# Nanobody mutations against a putative bacterial response regulator

Target sequence: MHGPLLLDTVARRAQLNGEPLDLAAREWAVLEVLLARVEKIVSKEAIIQAVANWGEELTPNAIEVYVSRLRAKLEPAGVKIRTVRGFGYMLEEFKEKKAGR

Starting nanobody: QVQLQESGGGLVQAGGSLRLSCAKSGRSSSTNSMGWFRQAPGKEREFVAAINWSDGDTNYADSVKGRFTILRDKGMNTAYLQMNSLEPEDTAVYYCAAMQLPSSGYYRIIFWGQGTQVTVSS

This is the structural model for those sequences.
């Protein structure tokens, strides 16, 4: 009935399991894009289009780095970003992770 | 712009009841839910209850389940939190939130209210 991830878009702060989650600006932006489309595949290009500043050129490799960093921070709480090879990334619907982590 | 106005807070004896209201004014295309969070001194703001605006589906924190009920009145554009069997540990500032819940367990807060104090005396 409850979940681990809260994004406060007013304060631009996040919580994981009720504790502050430290996200860099790019990590926040990528996570917001994925969160808007839970269970939907989002291509690297779509992520770039959504998060790049005006005139900024982000590479697909940069998106891979941001997703890797997000995974490291989120996976311990059971929040999973799946790579769908050849297509992009998907934030999976939350399923409660077993205790002991 | 959206504005959230809470009311109904106050001082109550343990075992008592209070009903909080949150009136929403203004427009937002990105919110699909309203809910309540609370913050005790020195703690992070924690989830209490949420209701999906269109279908009325509800979620509760384990600590309040069975004691608190979230309700909505679509005509008044208002969410309510009925709090029964109040305990001293329920003492906190309660914040109304307008939010997007894209999935169970993911909370995207778009707007906060200003908060209303609830104090439960032993």
């Amino acid at each position: 009935m409850h979940g681990p991830l809260l994004l406060d878009t007013v304060a631009r702060r996040a919580q994981l399991n009720g504790e502050p989650l430290d996200l860099a600006a790019r990590e926040w932006a990528v996570l917001e894009v994925l969160l808007a489309r839970v269970e939907k595949i989002v291509s690297k290009e779509a992520i770039i289009q959504a998060v790049a500043n005006w005139g900024e050129e982000l590479t697909p490799n940069a998106i891979e780095v941001y997703v890797s960093r997000l995974r490291a921070k989120l996976e311990p709480a059971g929040v999973k970003i799946r790579t769908v090879r050849g297509f992009g990334y998907m934030l999976e619907e939350f399923k409660e992770k077993k205790a002991g982590r | 712009q959206v504005q959230l106005q809470e009311s109904g807070g106050g001082l109550v004896q343990a075992g008592g009841s209070l009903r909080l209201s949150c009136a929403k004014s203004g427009r937002s295309s990105s919110t699909n839910s309203m809910g309540w969070f609370r913050q005790a001194p020195g703690k992070e703001r924690e989830f209490v209850a949420a209701i999906n605006w269109s279908d009325g589906d509800t979620n509760y924190a384990d600590s309040v389940k069975g004691r608190f009920t979230i309700l909505r009145d679509k005509g008044m554009n208002t969410a309510y939190l009925q709090m029964n069997s109040l305990e001293p540990e329920d003492t906190a500032v309660y914040y109304c939130a307008a939010m997007q819940l894209p999935s169970s367990g993911y909370y995207r807060i778009i707007f906060w209210g200003q908060g209303t104090q609830v104090t439960v005396s032993s």

The site spans the target's strand around Leu5 to Asp8, a helix carrying Glu32, Leu35 and Ala36, and nearby residues including Val38, Val79, Leu91 and Phe94. The nanobody's CDR3 pairs backbone to backbone with that strand, while its framework touches the target's Leu6, Asp8, Val10, Gln15 and Pro20. Numbering is sequential along each chain.

All structures here are computed, so every effect on binding is a prediction, not a measurement. Each round mutates the parent, the best nanobody so far.

## Round 1: Pro102Trp

Pro102, in CDR3, rests against the target's Leu35 and Val38. With tryptophan there, the modelled interface improves, and the variant becomes the parent.

Trp102 keeps both contacts and adds the target's Ala36. The nanobody's Gln100 gains a hydrogen bond to the Ala36 backbone and Ser104 meets the target's Glu93 and Phe94, although Gly105 loses its strand bond. The benefit may come from the loop resettling as much as from the ring itself.

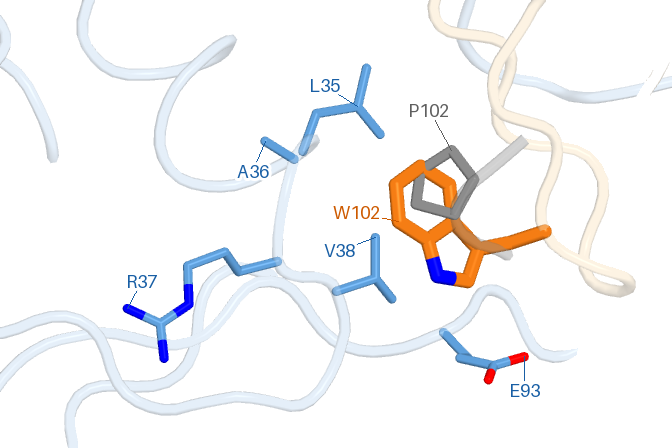
Pro102Trp near Leu35, Ala36 and Val38, with the old side chain gray, the new one orange and target residues blue. These views use one predicted model apiece and draw its polar contacts as dashes; some don't hold up in repeat predictions, and the text doesn't count them.

## Round 2: Ser104Pro

Ser104 lies against the target's Glu93 and Phe94 and hydrogen-bonds to the Phe94 backbone. The proline variant is predicted to bind worse and is dropped.

Pro104 only grazes those residues, and Gln100 loses its bond to the target's Ala36. Proline cannot donate a hydrogen bond, which may explain part of the cost.

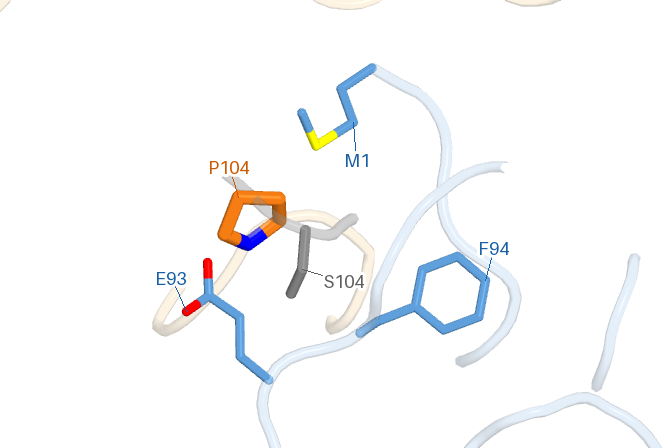
Ser104Pro beside the target's Glu93 and Phe94.

## Round 3: Ser104Pro and Arg108Leu

Ser104Pro returns, now with a mutation at Arg108, which forms a salt bridge with the target's Glu32 and touches Leu35 and Ala36. The pair outperforms the parent in silico, and both mutations carry forward.

Leu108 nestles among the target's Leu7, Thr9, Glu32 and Leu35, while Pro104 makes little contact. Because proline alone was unfavorable, the gain points to leucine. Covering this largely nonpolar patch between strand and helix is probably worth more than the salt bridge.

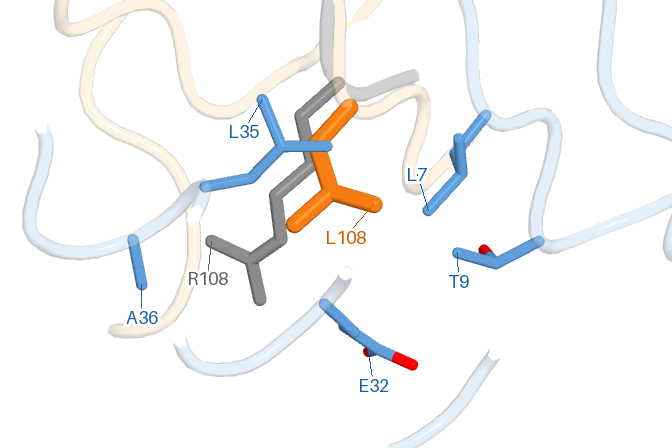
Arg108Leu among the target's Leu7, Thr9, Glu32 and Leu35.

## Round 4: Trp102Ile, Ser103Met, Tyr106Lys and Ile109Lys

Trp102 touches the target's Ala36 and Val38, and Ser103 its Val38 and Glu93. Tyr106 fills a pocket lined by Leu5, Leu35, Val38, Val79, Leu91 and Phe94, and Ile109 pairs with the target strand. The modelled interface deteriorates sharply, so the parent stays.

No reliable pose emerges. Lysine in a hydrophobic pocket is a plausible cause, but the four mutations cannot be separated.

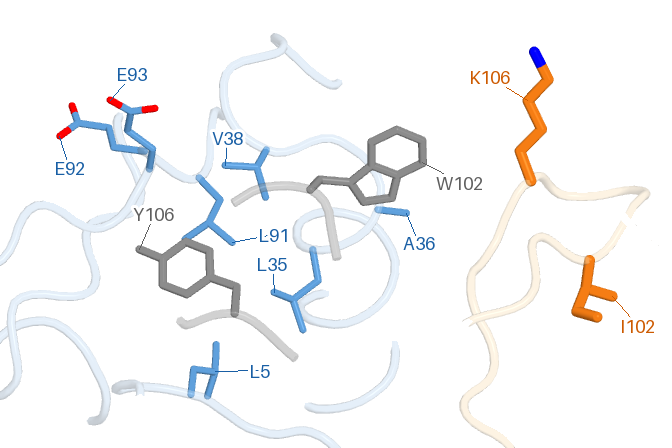
Tyr106Lys and Trp102Ile, overlaid on the parent's pose, near the target's Leu5, Leu35, Ala36 and Leu91.

## Round 5: Asp57Ser, Met99Leu, Leu101Ser and Trp102Leu

Asp57 in CDR2 and Met99 and Leu101 in CDR3 have no consistent target contact. Trp102 touches the target's Ala36 and Val38 and hydrogen-bonds to the Ala36 backbone. This variant is superior by the score and takes over as parent.

Leu102 touches only Ala36, and the other three new residues still make no lasting contact. The nanobody's Phe47 and Tyr107 now reach the target's Pro4, and Ile109 reaches Asp8. A subtle change in seating may be responsible, though no single mutation can be credited.

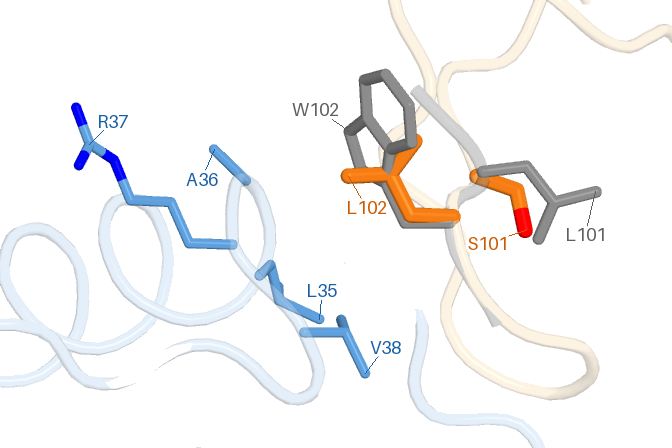
Trp102Leu and Leu101Ser near the target's Leu35, Ala36 and Val38.

## Round 6: Ser103Asn and Gly105Asn

Ser103 touches the target's Val38, and Gly105 makes a backbone hydrogen bond with its Leu5. The double mutant is predicted to bind far worse and is discarded.

Asn103 contacts the target's Glu93 instead, while Asn105 keeps the backbone bond and touches Phe94. Leu102 loses the target's Ala36, and Tyr106 loses Glu93. This turn may need small residues, at one position or both.

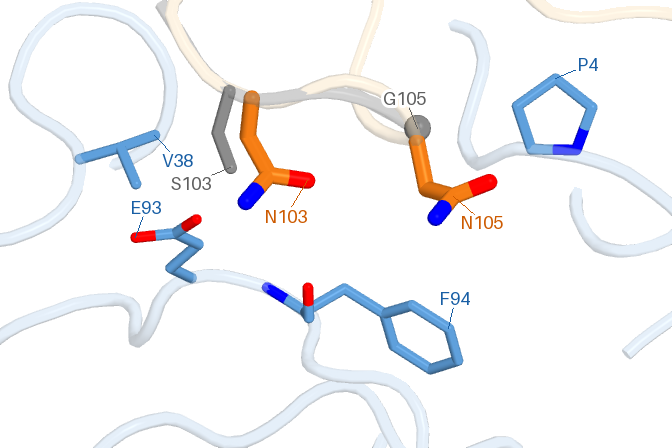
Gly105Asn and Ser103Asn near the target's Pro4, Val38, Glu93 and Phe94.

## Round 7: Tyr107Val

Tyr107 lays its ring on the target's Pro4 and Leu6, and its backbone bonds to Leu5 and Leu7. Valine underperforms by a wide margin in silico and is not kept.

The backbone bonds survive, but both side-chain contacts vanish, as does the contact between the nanobody's Phe47 and Pro4. Strand pairing alone seems insufficient, with valine probably too short to cover this nonpolar surface.

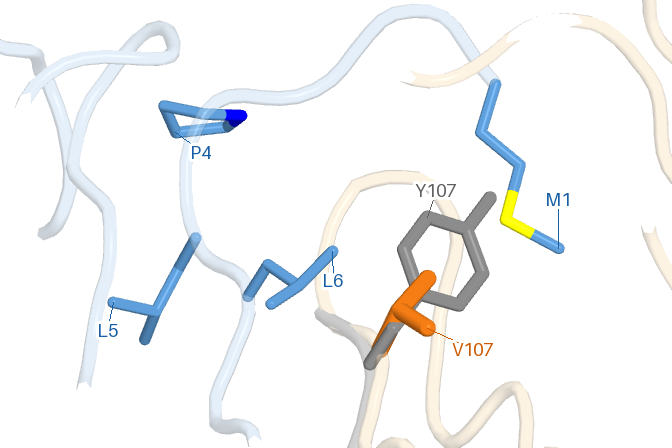
Tyr107Val beside the target's Pro4, Leu5 and Leu6.

## Round 8: Gln100Ile

Gln100 only brushes the target's Ala36. With isoleucine, the design is greatly inferior by the score, and the parent stands.

The complex cannot be placed with confidence. So faint a contact does not explain the loss; a branched side chain might disturb the shape of CDR3.

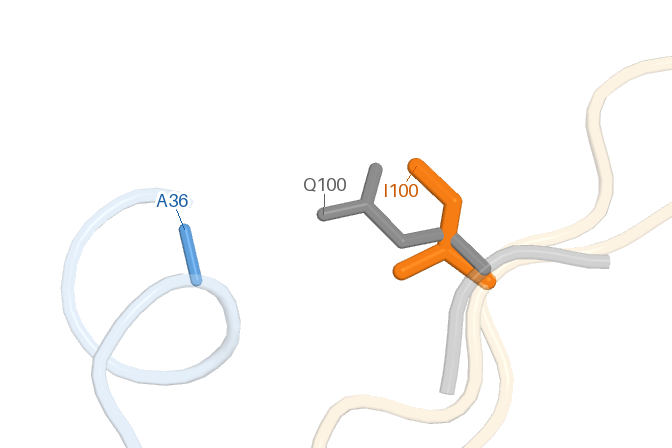
Gln100Ile, overlaid on the parent's pose, near the target's Ala36.

## Round 9: Leu102Val, Pro104Asp, Tyr106Glu and Tyr107Phe

Leu102 touches the target's Ala36, Pro104 skims Phe94, Tyr106 occupies the pocket, and Tyr107 covers Pro4 and Leu6. Predicted binding is much worse, and none of the four is retained.

The model finds no dependable arrangement. Burying glutamate's charge in the pocket is a likely problem, and the result says little about the conservative Tyr107Phe.

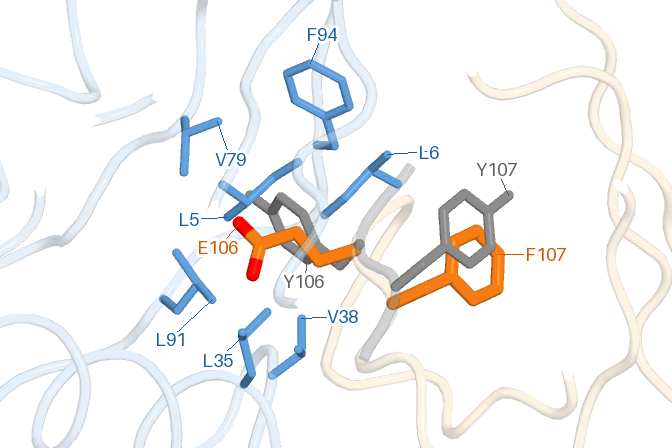
Tyr106Glu and Tyr107Phe, overlaid on the parent's pose, near the target's Leu5, Leu6, Leu35 and Leu91.

## Round 10: Gly105Pro, Tyr106Leu, Tyr107Ile and Ile109Arg

Gly105, Tyr107 and Ile109 supply the backbone bonds to the target's Leu5, Leu7 and Thr9, with Tyr106 in the adjoining pocket. The modelled interface deteriorates severely, leaving the parent in place.

No trustworthy pose results. Proline lacks a backbone NH and fits strands poorly, and both aromatic rings are gone, so several causes are possible.

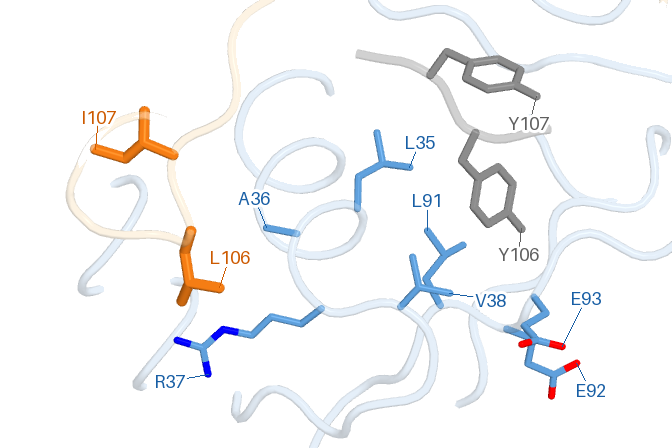
Tyr106Leu and Tyr107Ile, overlaid on the parent's pose, with the target's Leu35, Val38, Leu91 and Glu92.

## Round 11: Tyr106Trp and Ile110Ser

Besides filling the pocket, Tyr106 hydrogen-bonds to the backbone of the target's Glu92. Ile110 lightly touches the target's Thr9 and Val10. The pair is far inferior by the score and is set aside.

Trp106 still contacts the target's Leu5, Val79 and Leu91 but loses Leu35, Val38, Glu92 to Phe94, and the hydrogen bond. Ser110 remains peripheral. The pocket appears to suit tyrosine's shape and hydroxyl better than a bulkier ring, although Ile110Ser may contribute.

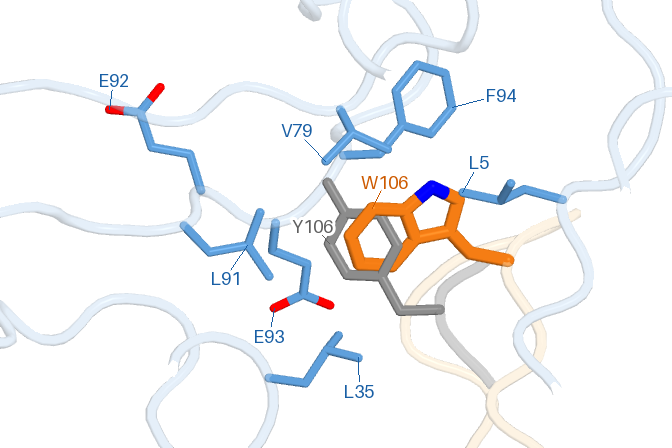
Tyr106Trp among the target's Leu5, Leu35, Val79, Leu91 and Glu92.

## Round 12: Pro104Phe

Pro104 makes only glancing contact with the target's Phe94. The phenylalanine variant is predicted to bind much worse and is rejected.

Its placement is uncertain, and the old contact offers no explanation. Serine and proline both allow a bound model, so this turn may lack room for a large ring.

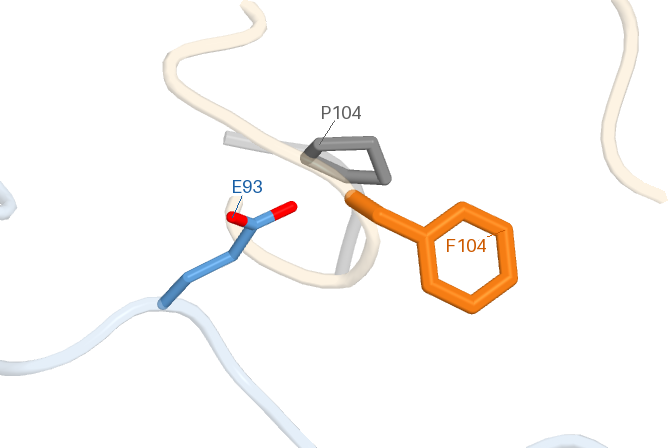
Pro104Phe near the target's Glu93.

## Round 13: Tyr106Trp, Leu108Ile, Ile110Gly and Phe111Thr

Tyr106 sits in the pocket, and Leu108 meets the target's Leu7, Thr9 and Glu32. Ile110 and Phe111 both graze its Val10. In silico the variant underperforms heavily, and the parent is unchanged.

No convincing complex forms. Tyr106Trp also featured in round 11, making it a suspect, but glycine could loosen the loop too.

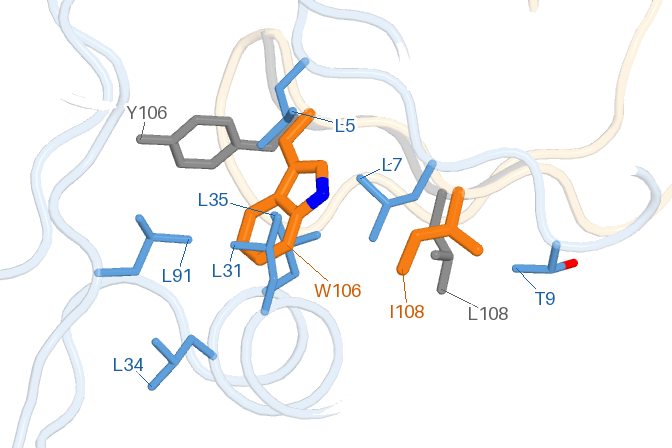
Tyr106Trp and Leu108Ile, overlaid on the parent's pose, near the target's Leu5, Leu7, Leu35 and Leu91.

## Round 14: Leu102Asp

Leu102 rests on the target's Ala36. With aspartate, predicted binding is about the same, and the parent keeps its leucine.

Asp102 touches the target's Val38 instead. Tolerance of a charge suggests an exposed position at the rim, where no particular contact is essential.

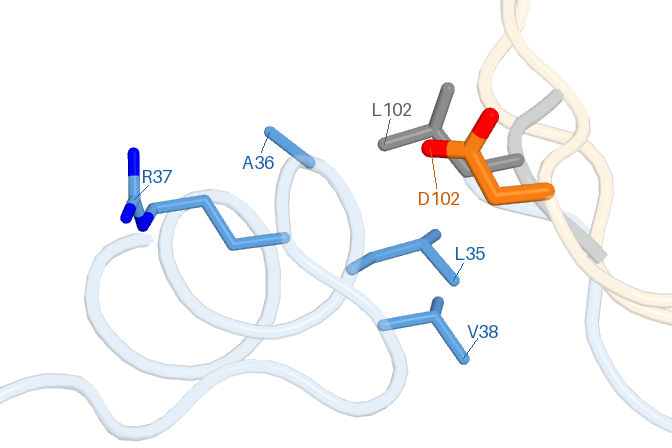
Leu102Asp near the target's Ala36, Arg37 and Val38.

## Round 15: Tyr106Pro and Leu108Met

Tyr106 holds the pocket and its bond to the target's Glu92, while Leu108 contacts Leu7, Thr9 and Glu32. The modelled interface deteriorates greatly, and neither mutation is adopted.

The pose is unresolved. Proline would leave the pocket largely empty and could distort the paired strand; methionine's own effect is unknown.

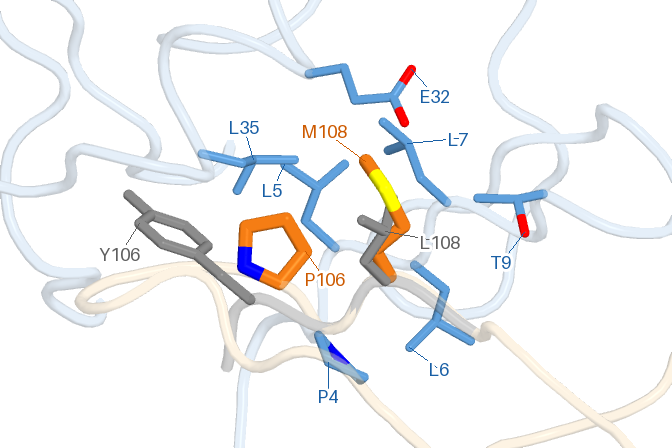
Tyr106Pro and Leu108Met, overlaid on the parent's pose, near the target's Leu5, Leu7, Glu32 and Leu35.

## Round 16: Pro104Ser and Ile109Ser

Pro104 skims the target's Phe94. Ile109 lies on its Leu6 and Asp8 and makes backbone bonds to Leu7 and Thr9. This variant is predicted to bind far worse, so the parent remains.

No binding geometry is well supported. Serine at 104 was acceptable in earlier designs, so suspicion falls on Ile109Ser, which removes a nonpolar, strand-favoring side chain.

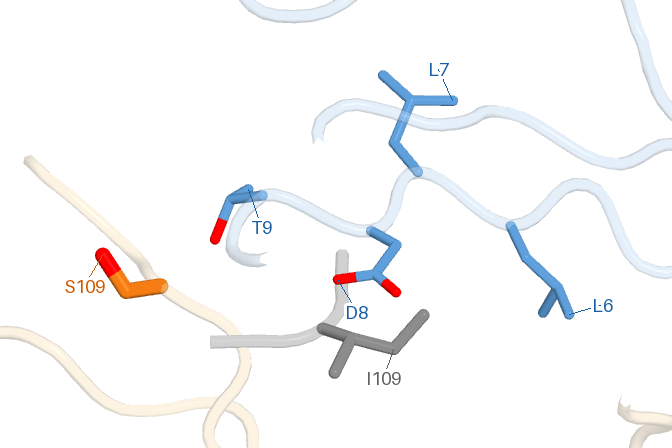
Ile109Ser, overlaid on the parent's pose, beside the target's Leu6, Leu7, Asp8 and Thr9.

## The resulting design

The best design comes from round 5. It carries Asp57Ser, Met99Leu, Leu101Ser, Pro102Leu, Ser104Pro and Arg108Leu, has a confidently modelled interface, and is predicted to bind far better than the starting nanobody.

Final sequence: QVQLQESGGGLVQAGGSLRLSCAKSGRSSSTNSMGWFRQAPGKEREFVAAINWSDGSTNYADSVKGRFTILRDKGMNTAYLQMNSLEPEDTAVYYCAALQSLSPGYYLIIFWGQGTQVTVSS

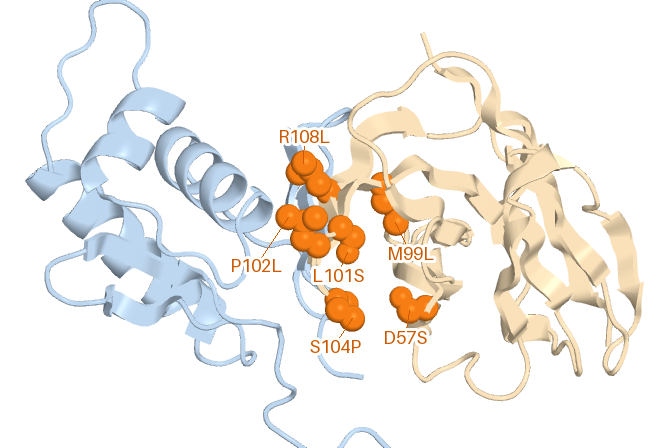
The final complex, with the target pale blue, the nanobody pale orange and side chains that differ from the start as orange spheres.

## What this target wants from a binder

The predictions favor a CDR3 that pairs with the target's Leu5, Leu7 and Thr9 through nanobody residues 105, 107 and 109, backed by nonpolar packing. They favor tyrosine at 106, filling the pocket and bonding to the target's Glu92 backbone, and a broad ring at 107 over Pro4 and Leu6. Leucine is preferred to arginine at 108, and isoleucine appears to suit 109. The nanobody's Phe37, Glu44, Arg45, Phe47 and Trp112 add framework contacts, though none is varied here.

Position 102 looks permissive. The models argue against shrinking 107 to valine, enlarging the turn at 103 to 105, or putting isoleucine at 100. Every variant replacing Tyr106 or Ile109 also fares much worse in silico, although always in company with other mutations.